Computational notebook: a three-helix minibinder against an NTF2-family protein

An arginine on a β-strand was the most distinctive residue of this site: a positive charge beside a largely greasy surface. The target was a nuclear transport factor 2 family protein from Gammaproteobacteria, and the binder was a minibinder of 66 residues. No binding was measured for this notebook; the structures and the outcomes were all computed.

Target sequence: MTESVRVVENFLTALAARDFSAVRGCLADSGFRYLSPIAQFDNPDDFVTSMEGVGAILHKITVLHRFEDDGLVCHVLDFTVNLETRRTRRTVQLARVRDGKLVELEVIFDATQFNRMVITDESPMP

Starting binder sequence: MTPEEMEKVEKMLRRLLAGEMPKNPEDFKEFREVIRILRDAGNKPLLFQVLFAGLMLSDDSDDDDN

Predicted starting complex, target first:
């Protein structure tokens, strides 16, 4: 198991345990970036605070597959939450580690229909 | 963020946590208004929570085993 995979899986374990101090400890203090279909962060403290909200409804994270290619770590995850009923979404997580910390985290899931409903161009552009 | 805006946000979040995804044009307007409020306030974590809950409800969750 590479150092990169270990760091990324420590992050996932900490998140699943709702240990947000440990979650924060996995993230680079500078140069950190998060990207997904619904958000982006470059401030690790904002990201951790957002993960606290995820933790409030989180049931479990299931690791289905893991891959690594040239320092890029990829996990296929089932992310299960409680929102009156249990809801599961399959997710791909891409991560890069530098100096023992997560510097890049990209989460990929299908948000096409959701974004059409939420990000409909009604006001921001002329 | 004004107390009135915070109340709208809190009501929307409570609905989402109860499993109530917007389904008609009026509900979507309220959902988008909450998102605009949170973006304008710069409250990224609460914005993420609203978006994440809405996303999780918008998938084929109706077919869940529960």
């Amino acid at each position: 198991m590479t150092e990169s995979v270990r760091v990324v899986e420590n992050f996932l374990t900490a998140l699943a345990a709702r240990d947000f101090s440990a979650v924060r400890g996995c993230l680079a203090d500078s140069g950190f970036r998060y990207l997904s279909p619904i958000a982006q962060f470059d401030n690790p403290d904002d990201f951790v605070t957002s993960m606290e909200g995820v933790g409030a409804i989180l049931h479990k994270i299931t690791v289905l597959h893991r891959f690594e290619d040239d320092g890029l770590v990829c996990h296929v995850l089932d992310f299960t939450v409680n929102l009156e009923t249990r809801r599961t979404r399959r997710t791909v997580q891409l991560a890069r580690v530098r100096d023992g910390k997560l510097v890049e985290l990209e989460v990929i899931f299908d948000a096409t229909q959701f974004n059409r409903m939420v990000i409909t161009d009604e006001s921001p552009m002329p | 963020m004004t107390p009135e805006e915070m109340e709208k946000v809190e009501k929307m979040l409570r609905r989402l946590l109860a499993g109530e995804m917007p389904k008609n044009p009026e509900d979507f307007k309220e959902f988008r208004e909450v998102i605009r409020i949170l973006r304008d306030a710069g409250n990224k974590p609460l914005l993420f929570q609203v978006l994440f809950a809405g996303l999780m409800l918008s998938d084929d969750s109706d077919d869940d085993d529960n």

The arginine was Arg89 of the target, and in the starting model binder Asp59 formed a salt bridge with it. Around it, the target offered Val81 and Leu83 on strands, Val54 and Ile57 on a helix, and Phe114, Met117 and Val118 on another helix. The binder's third helix supplied most of the contacts, with Phe48, Phe52, Leu55 and Met56 among them. Its second helix brought Phe28, Phe31 and Arg32 to the target's Phe114, Met117 and Val118. Each mutant below was compared with the current lead, which at first was the starting design.

Trial 1. The substitution was I35T, on the binder's second helix. With the current lead as the baseline, I35T was predicted to keep affinity for the target at baseline. Ile35 had only grazed target Val118, and Thr35 made no steady contact at all. Exchanging a greasy side chain for a smaller, more polar one probably mattered little because so little rested on it. Binder Met56 also lost its contact with target Thr88. The starting design remained the current lead.

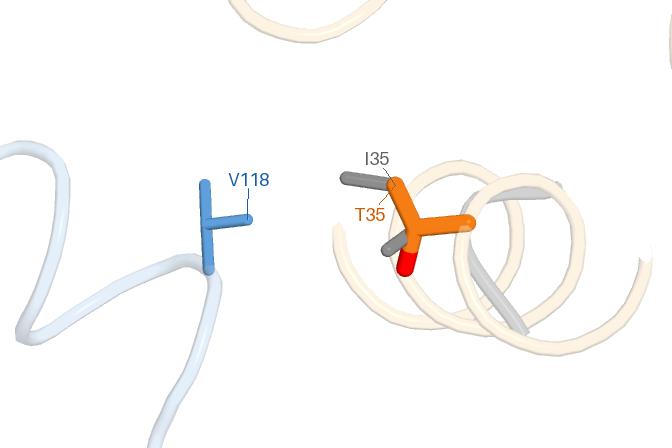
Close-up of I35T, with the old side chain in gray, the new one in orange and target Val118 in blue. Dashes in these pictures mark polar contacts in a single prediction; only those that persist from model to model count as bonds in the text.

Trial 2. Two substitutions were made together, D62E + N66D, the first near the end of the third helix and the second in the loop at the chain's end. The predicted interaction between the target and the D62E + N66D variant was unaffected. Asp62 had been only marginally close to target Arg87, and Asn66 to target Thr85; neither replacement held a steady contact. Glu62 kept the negative charge and Asp66 added one, but with no lasting partner for either, a neutral result was plausible. The current lead did not change.

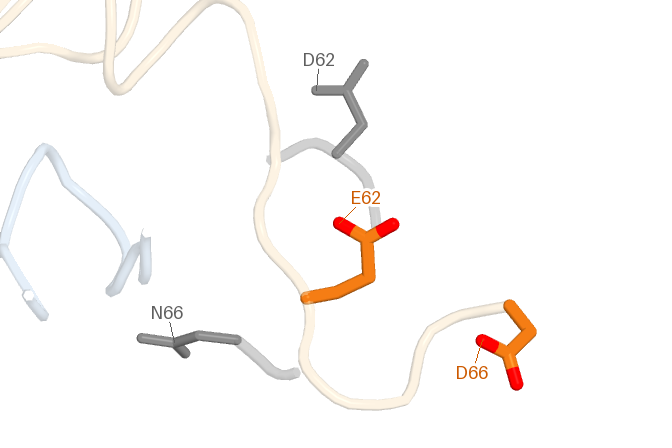
Close-up of D62E + N66D, with the old binder laid onto the new pose and no target residue close enough to be drawn.

Trial 3. The substitution was R32H, on the second helix. Engineered into the current lead, R32H was predicted to preserve binding to the target. The side chain of Arg32 had hydrogen-bonded to the backbone of target Met117 and rested against Val118. His32 kept both interactions and added a hydrogen bond to the backbone of Val118. Histidine is also polar and able to hydrogen-bond, which may be why the exchange was tolerated. Elsewhere, binder Pro45 gained a contact with target Asp46 and Met56 lost Thr88. Arg32 stayed in the lead.

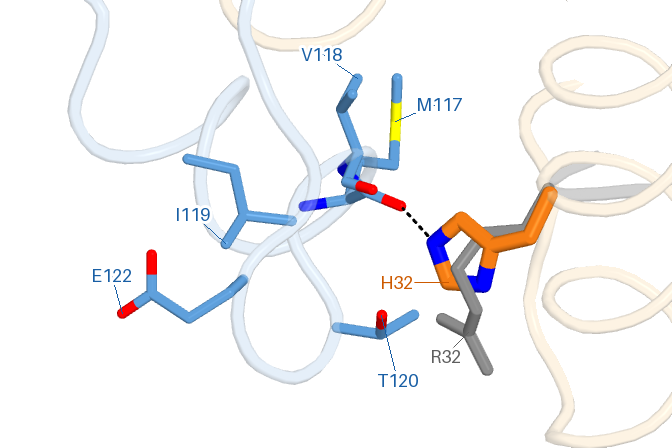
Close-up of R32H, with target Met117, Val118, Ile119, Thr120 and Glu122 drawn.

Trial 4. The substitution was F52L, in the middle of the third helix. With the current lead as the baseline, F52L was predicted to raise affinity for the target, a plain improvement. Phe52 had packed against target Ile38, Val54, Ile57 and Val81. Leu52 held Val54 and Ile57, gave up Ile38 and Val81, and reached Phe79. A smaller, still greasy side chain may have suited this hydrophobic pocket better than an aromatic ring. There were gains elsewhere too: Leu17 formed a backbone-to-backbone hydrogen bond with target Glu84, and both Pro22 and Phe31 touched Met117. Lys44 lost Phe41, and Leu51 lost Ile38. The F52L mutant became the current lead.

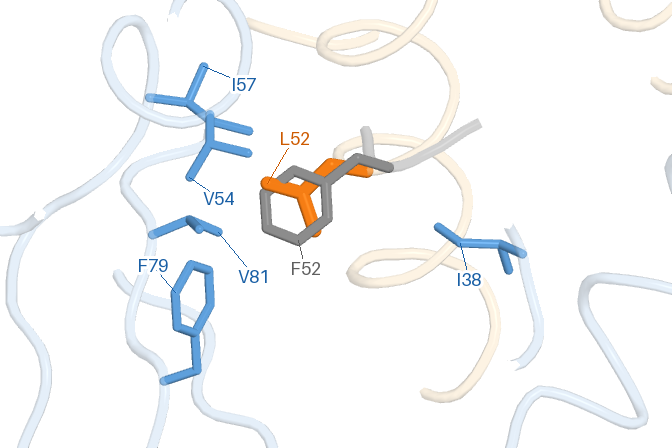
Close-up of F52L, with target Ile38, Val54, Ile57, Phe79 and Val81 drawn.

Trial 5. The substitution was L57F, further along the third helix. The predicted interaction between the target and the L57F variant suffered, and by a large margin. Leu57 had lain against target Leu83 and Arg87, and Phe57 touched the same two residues. The listed contacts therefore did not explain the size of the loss; the extra bulk of the ring may have been hard to accommodate. Binder Met56 gained Leu83, while Lys44 lost Thr49. The F52L design was kept, with Leu57 in place.

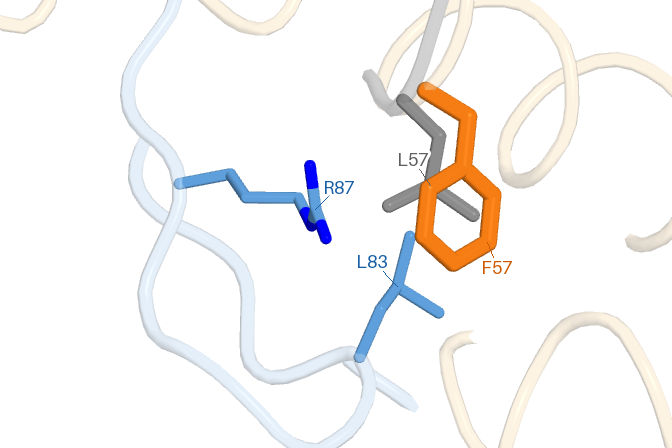
Close-up of L57F, with target Leu83 and Arg87 drawn.

Trial 6. Two substitutions on the third helix were combined, L52K + L57I. Engineered into the current lead, L52K + L57I was predicted to loosen binding to the target severely. Leu52 had been buried against target Val54, Ile57 and Phe79, and Leu57 against Leu83 and Arg87. The model of the mutant was too uncertain to assign contacts to either new residue. A positive charge placed among the greasy partners of Leu52 was a likely contributor, but the pair was not separated, so the share owed to L57I remained unknown. The current lead stood.

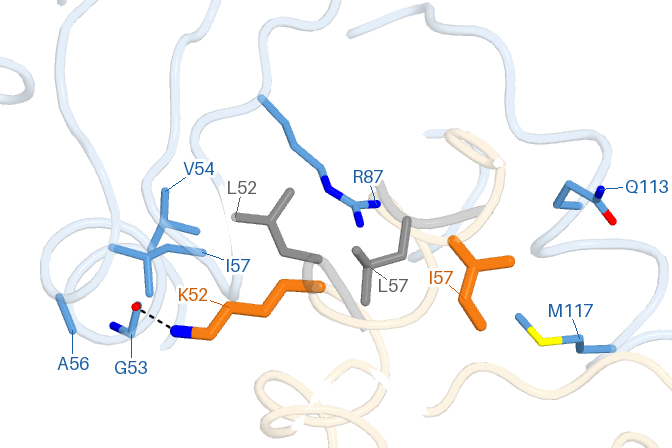
Close-up of L52K + L57I, with target Gly53, Val54, Ala56, Ile57, Arg87, Gln113 and Met117 drawn.

Trial 7. The substitution was K44R, at the start of the third helix. With the current lead as the baseline, K44R was predicted to keep affinity for the target at baseline. Lys44 had leaned on target Asp46 and Thr49. Arg44 kept both contacts and added a salt bridge with Asp46. Opposite charges attract, yet the new pairing brought no clear predicted gain, perhaps because binder Phe48 lost its contacts with Ile38 and Val54 in the same model. Leu52 gained Val81. Lys44 was retained.

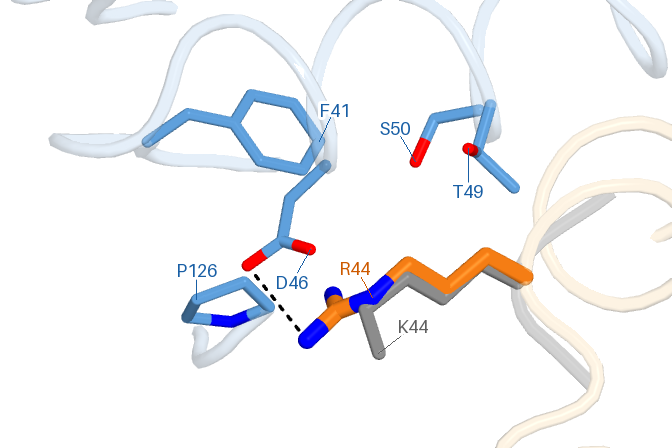
Close-up of K44R, with target Phe41, Asp46, Thr49, Ser50 and Pro126 drawn.

Trial 8. The substitution was M56Y, on the face of the third helix that met the target's strands. The predicted interaction between the target and the M56Y variant was unaffected. Met56 had covered target Val81, Arg87, Thr88 and Arg89. Tyr56 covered all four, added Phe79, and its side chain hydrogen-bonded to the backbone of Phe79. Against those gains, Phe48 lost Ile38, Leu52 lost Phe79, and the backbone of Leu55 lost its hydrogen bond to Arg89. Gains and losses may have cancelled. Met56 stayed in the lead.

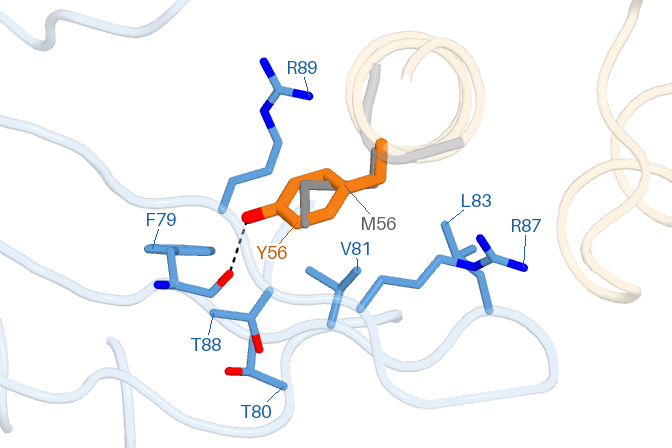
Close-up of M56Y, with target Phe79, Thr80, Val81, Leu83, Arg87, Thr88 and Arg89 drawn.

Trial 9. Two substitutions were made on the third helix, L55I + S58E. Engineered into the current lead, L55I + S58E was predicted to loosen binding to the target, a plain loss. Leu55 had packed against target Ile38, Arg89, Phe109 and Phe114, with a backbone hydrogen bond to Arg89. Ile55 kept that bond and three of the packing contacts, but no longer packed on Arg89. Ser58 had only brushed Arg89, Phe114 and Met117, whereas Glu58 settled against Gln113. Lys44 also lost Thr49. The reduced packing on Arg89 may have contributed, but the two substitutions could not be told apart. The lead was unchanged.

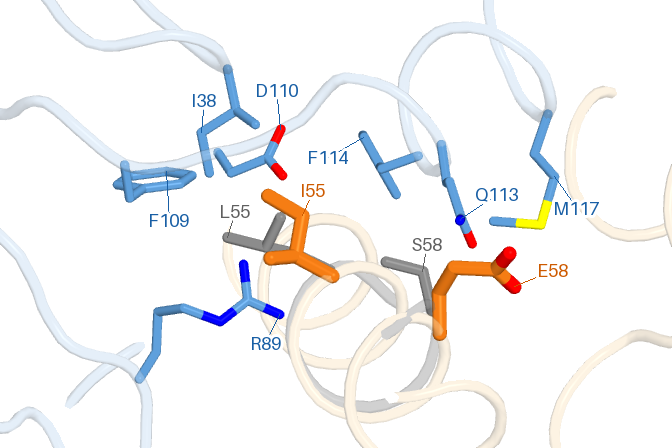
Close-up of L55I + S58E, with target Ile38, Arg89, Phe109, Asp110, Gln113, Phe114 and Met117 drawn.

Trial 10. The substitution was L17K, on the first helix. With the current lead as the baseline, L17K was predicted to keep affinity for the target at baseline. Leu17 had met the target through a backbone-to-backbone hydrogen bond with Glu84, and Lys17 preserved it. Since that bond does not involve the side chain, replacing a greasy residue with a charged one plausibly changed little. Leu17 was kept.

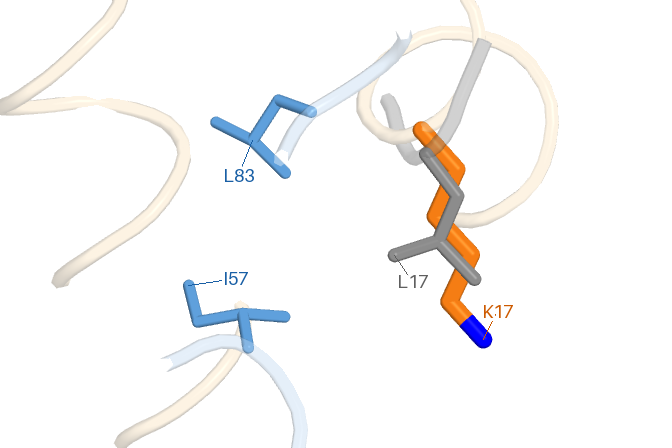
Close-up of L17K, with target Ile57 and Leu83 drawn.

Trial 11. Two substitutions were combined, A18R on the first helix and R32I on the second. The predicted interaction between the target and the A18R + R32I variant suffered plainly. Ala18 had been at the margin of contact with target Glu84, and Arg18 was no closer. Arg32 had hydrogen-bonded to the backbone of Met117 and packed on Val118; Ile32 kept only the packing. An isoleucine side chain cannot hydrogen-bond, so that loss was a reasonable suspect, though the trial did not isolate it. Pro22 and Phe31 also came away from Met117, and Phe31 from Val118, while Phe28 gained Val118. The lead kept Ala18 and Arg32.

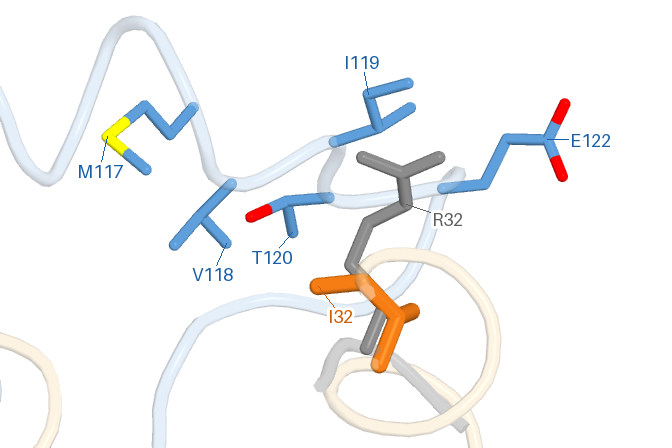
Close-up of R32I, with target Met117, Val118, Ile119, Thr120 and Glu122 drawn.

Trial 12. Two neighboring substitutions were made at the start of the third helix, K44L + P45A. Engineered into the current lead, K44L + P45A was predicted to tighten binding to the target, a plain improvement. Lys44 had touched target Asp46 and Thr49, and Leu44 touched both as well. Pro45 had packed on Thr49, and so did Ala45. The contacts were thus the same before and after and did not explain the gain, nor could it be assigned to either substitution. The result did show that a positive charge near Asp46 was dispensable in this pairing. The mutant became the current lead, carrying F52L + K44L + P45A.

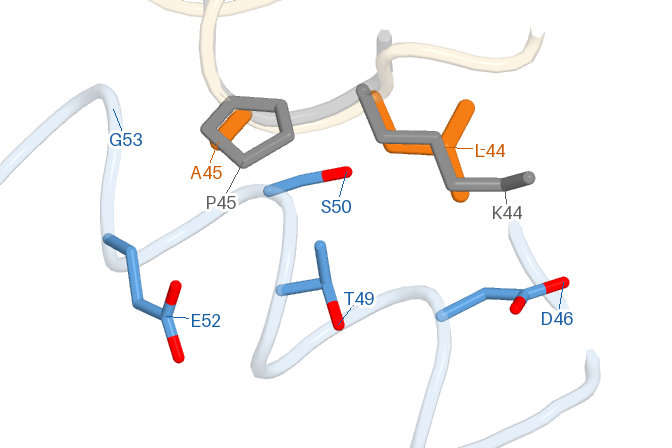
Close-up of K44L + P45A, with target Asp46, Thr49, Ser50, Glu52 and Gly53 drawn.

Trial 13. Two substitutions were combined, L16A on the first helix and R32K on the second. With the current lead as the baseline, L16A + R32K was predicted to lower affinity for the target plainly. Leu16 had made only slight contact with target Leu83, and Ala16 did no more. Arg32 had held the backbone of Met117 with a hydrogen bond; Lys32 kept the packing on Val118 but not that bond. Its loss may have weakened the fit even though the positive charge remained, but L16A could have contributed. Ala45 lost Thr49 and Phe48 lost Ile38, while Leu52 gained Val81 and Leu55 gained Ala111. The lead did not change.

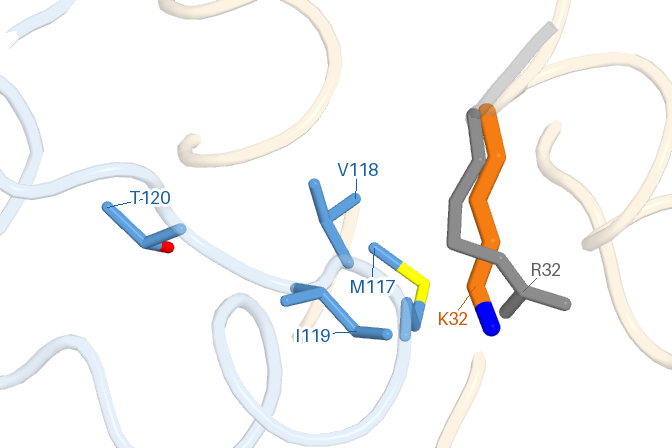
Close-up of R32K, with target Met117, Val118, Ile119 and Thr120 drawn.

Trial 14. The substitution was L51K, on the third helix. The predicted interaction between the target and the L51K variant benefited plainly. Leu51 had sat loosely near target Ile38 and Phe114. Lys51 packed on both, and its side chain hydrogen-bonded to the backbone of Ile38. That new polar contact probably helped, since leucine's side chain could not have made it. Leu55 gained Ala111, while Leu57 lost Arg87 and Ser58 lost Phe114. The mutant became the current lead, adding L51K to the earlier substitutions.

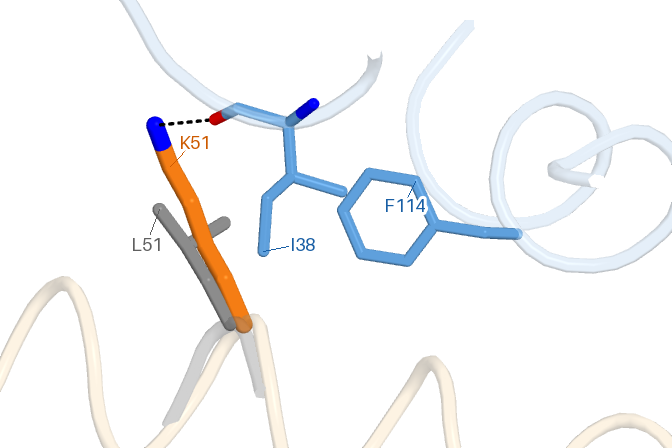
Close-up of L51K, with target Ile38 and Phe114 drawn.

Trial 15. The substitution was D62Q, near the end of the third helix. Engineered into the current lead, D62Q was predicted to preserve binding to the target. Asp62 had by now packed on target Gln113, and Gln62 found no steady contact. Removing the negative charge cost nothing clear, which suggested that this position carried little weight. Met21 gained Met117 as Pro22 lost it. Asp62 was kept.

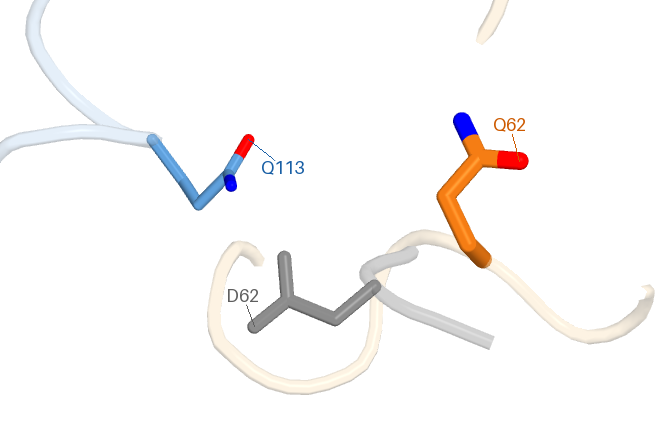
Close-up of D62Q, with target Gln113 drawn.

Trial 16. Two substitutions on the third helix were combined, F48M + L55W. With the current lead as the baseline, F48M + L55W was predicted to keep affinity for the target at baseline. Phe48 had spread over target Ile38, Ala39, Phe41, Ser50, Met51 and Val54; Met48 retained only Phe41, Ser50 and Val54. Leu55 had packed on Arg89, Phe109, Ala111 and Phe114. Trp55 exchanged Ala111 for Thr91, kept the backbone hydrogen bond to Arg89, and added a side-chain hydrogen bond to the backbone of Asp110. The larger aromatic residue may have made up for the contacts lost at position 48, but the pair was not separated. Leu57 regained Arg87. The lead stayed as it was.

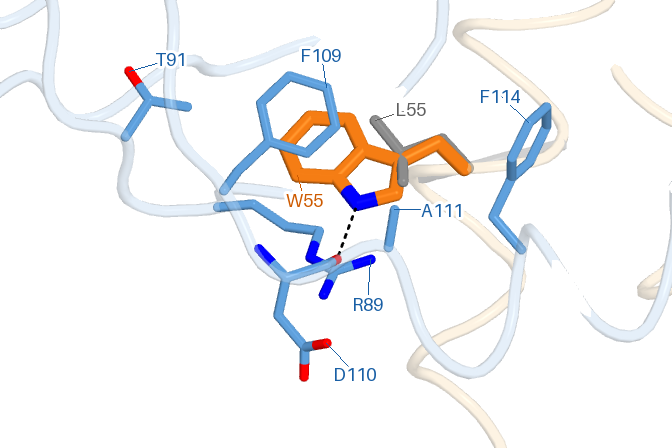
Close-up of L55W, with target Arg89, Thr91, Phe109, Asp110, Ala111 and Phe114 drawn.

The best design overall was therefore the L51K mutant from Trial 14, which carried F52L + K44L + P45A + L51K. Its predicted binding was far better than that of the starting design.

Final binder sequence: MTPEEMEKVEKMLRRLLAGEMPKNPEDFKEFREVIRILRDAGNLALLFQVKLAGLMLSDDSDDDDN

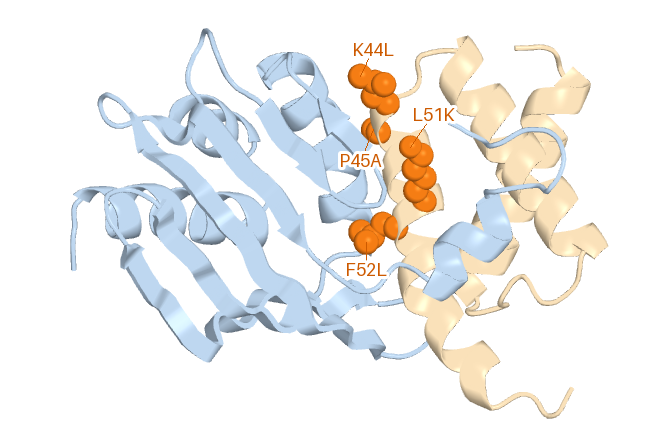
The whole final complex, with the target in pale blue, the binder in pale orange and the side chains that differ from the start as orange spheres.

What this target wanted from a binder, according to the predictions, was a third helix with a greasy face and a few well-placed polar groups. Position 52, facing target Val54, Ile57 and Phe79, favored leucine over phenylalanine; lysine there was part of a severe failure. Position 57, beside Leu83, favored leucine: phenylalanine was strongly disfavored, and isoleucine was tried only alongside L52K. Position 51 favored lysine, which could pack on Ile38 and Phe114 and hydrogen-bond to the backbone of Ile38. At positions 44 and 45, leucine and alanine were favored as a pair, and a salt bridge to Asp46 brought no clear gain.

Position 32 called for a side chain that could hydrogen-bond to the backbone of Met117. Arginine and histidine did so; isoleucine and lysine did not, and both appeared in weaker paired mutants. Position 56 accepted methionine or tyrosine. Position 55 wanted a large hydrophobic residue near Arg89 and Phe114, though its variants were tested only in pairs. Positions 17, 35 and 62 tolerated the changes tried. Phe28 and Phe31, against Met117 and its neighbors, and Asp59, paired with Arg89, were never varied, so keeping them was the cautious choice. The predictions advised most clearly against extra bulk at position 57, and more tentatively against charge at position 52 and the loss of the hydrogen bond at position 32.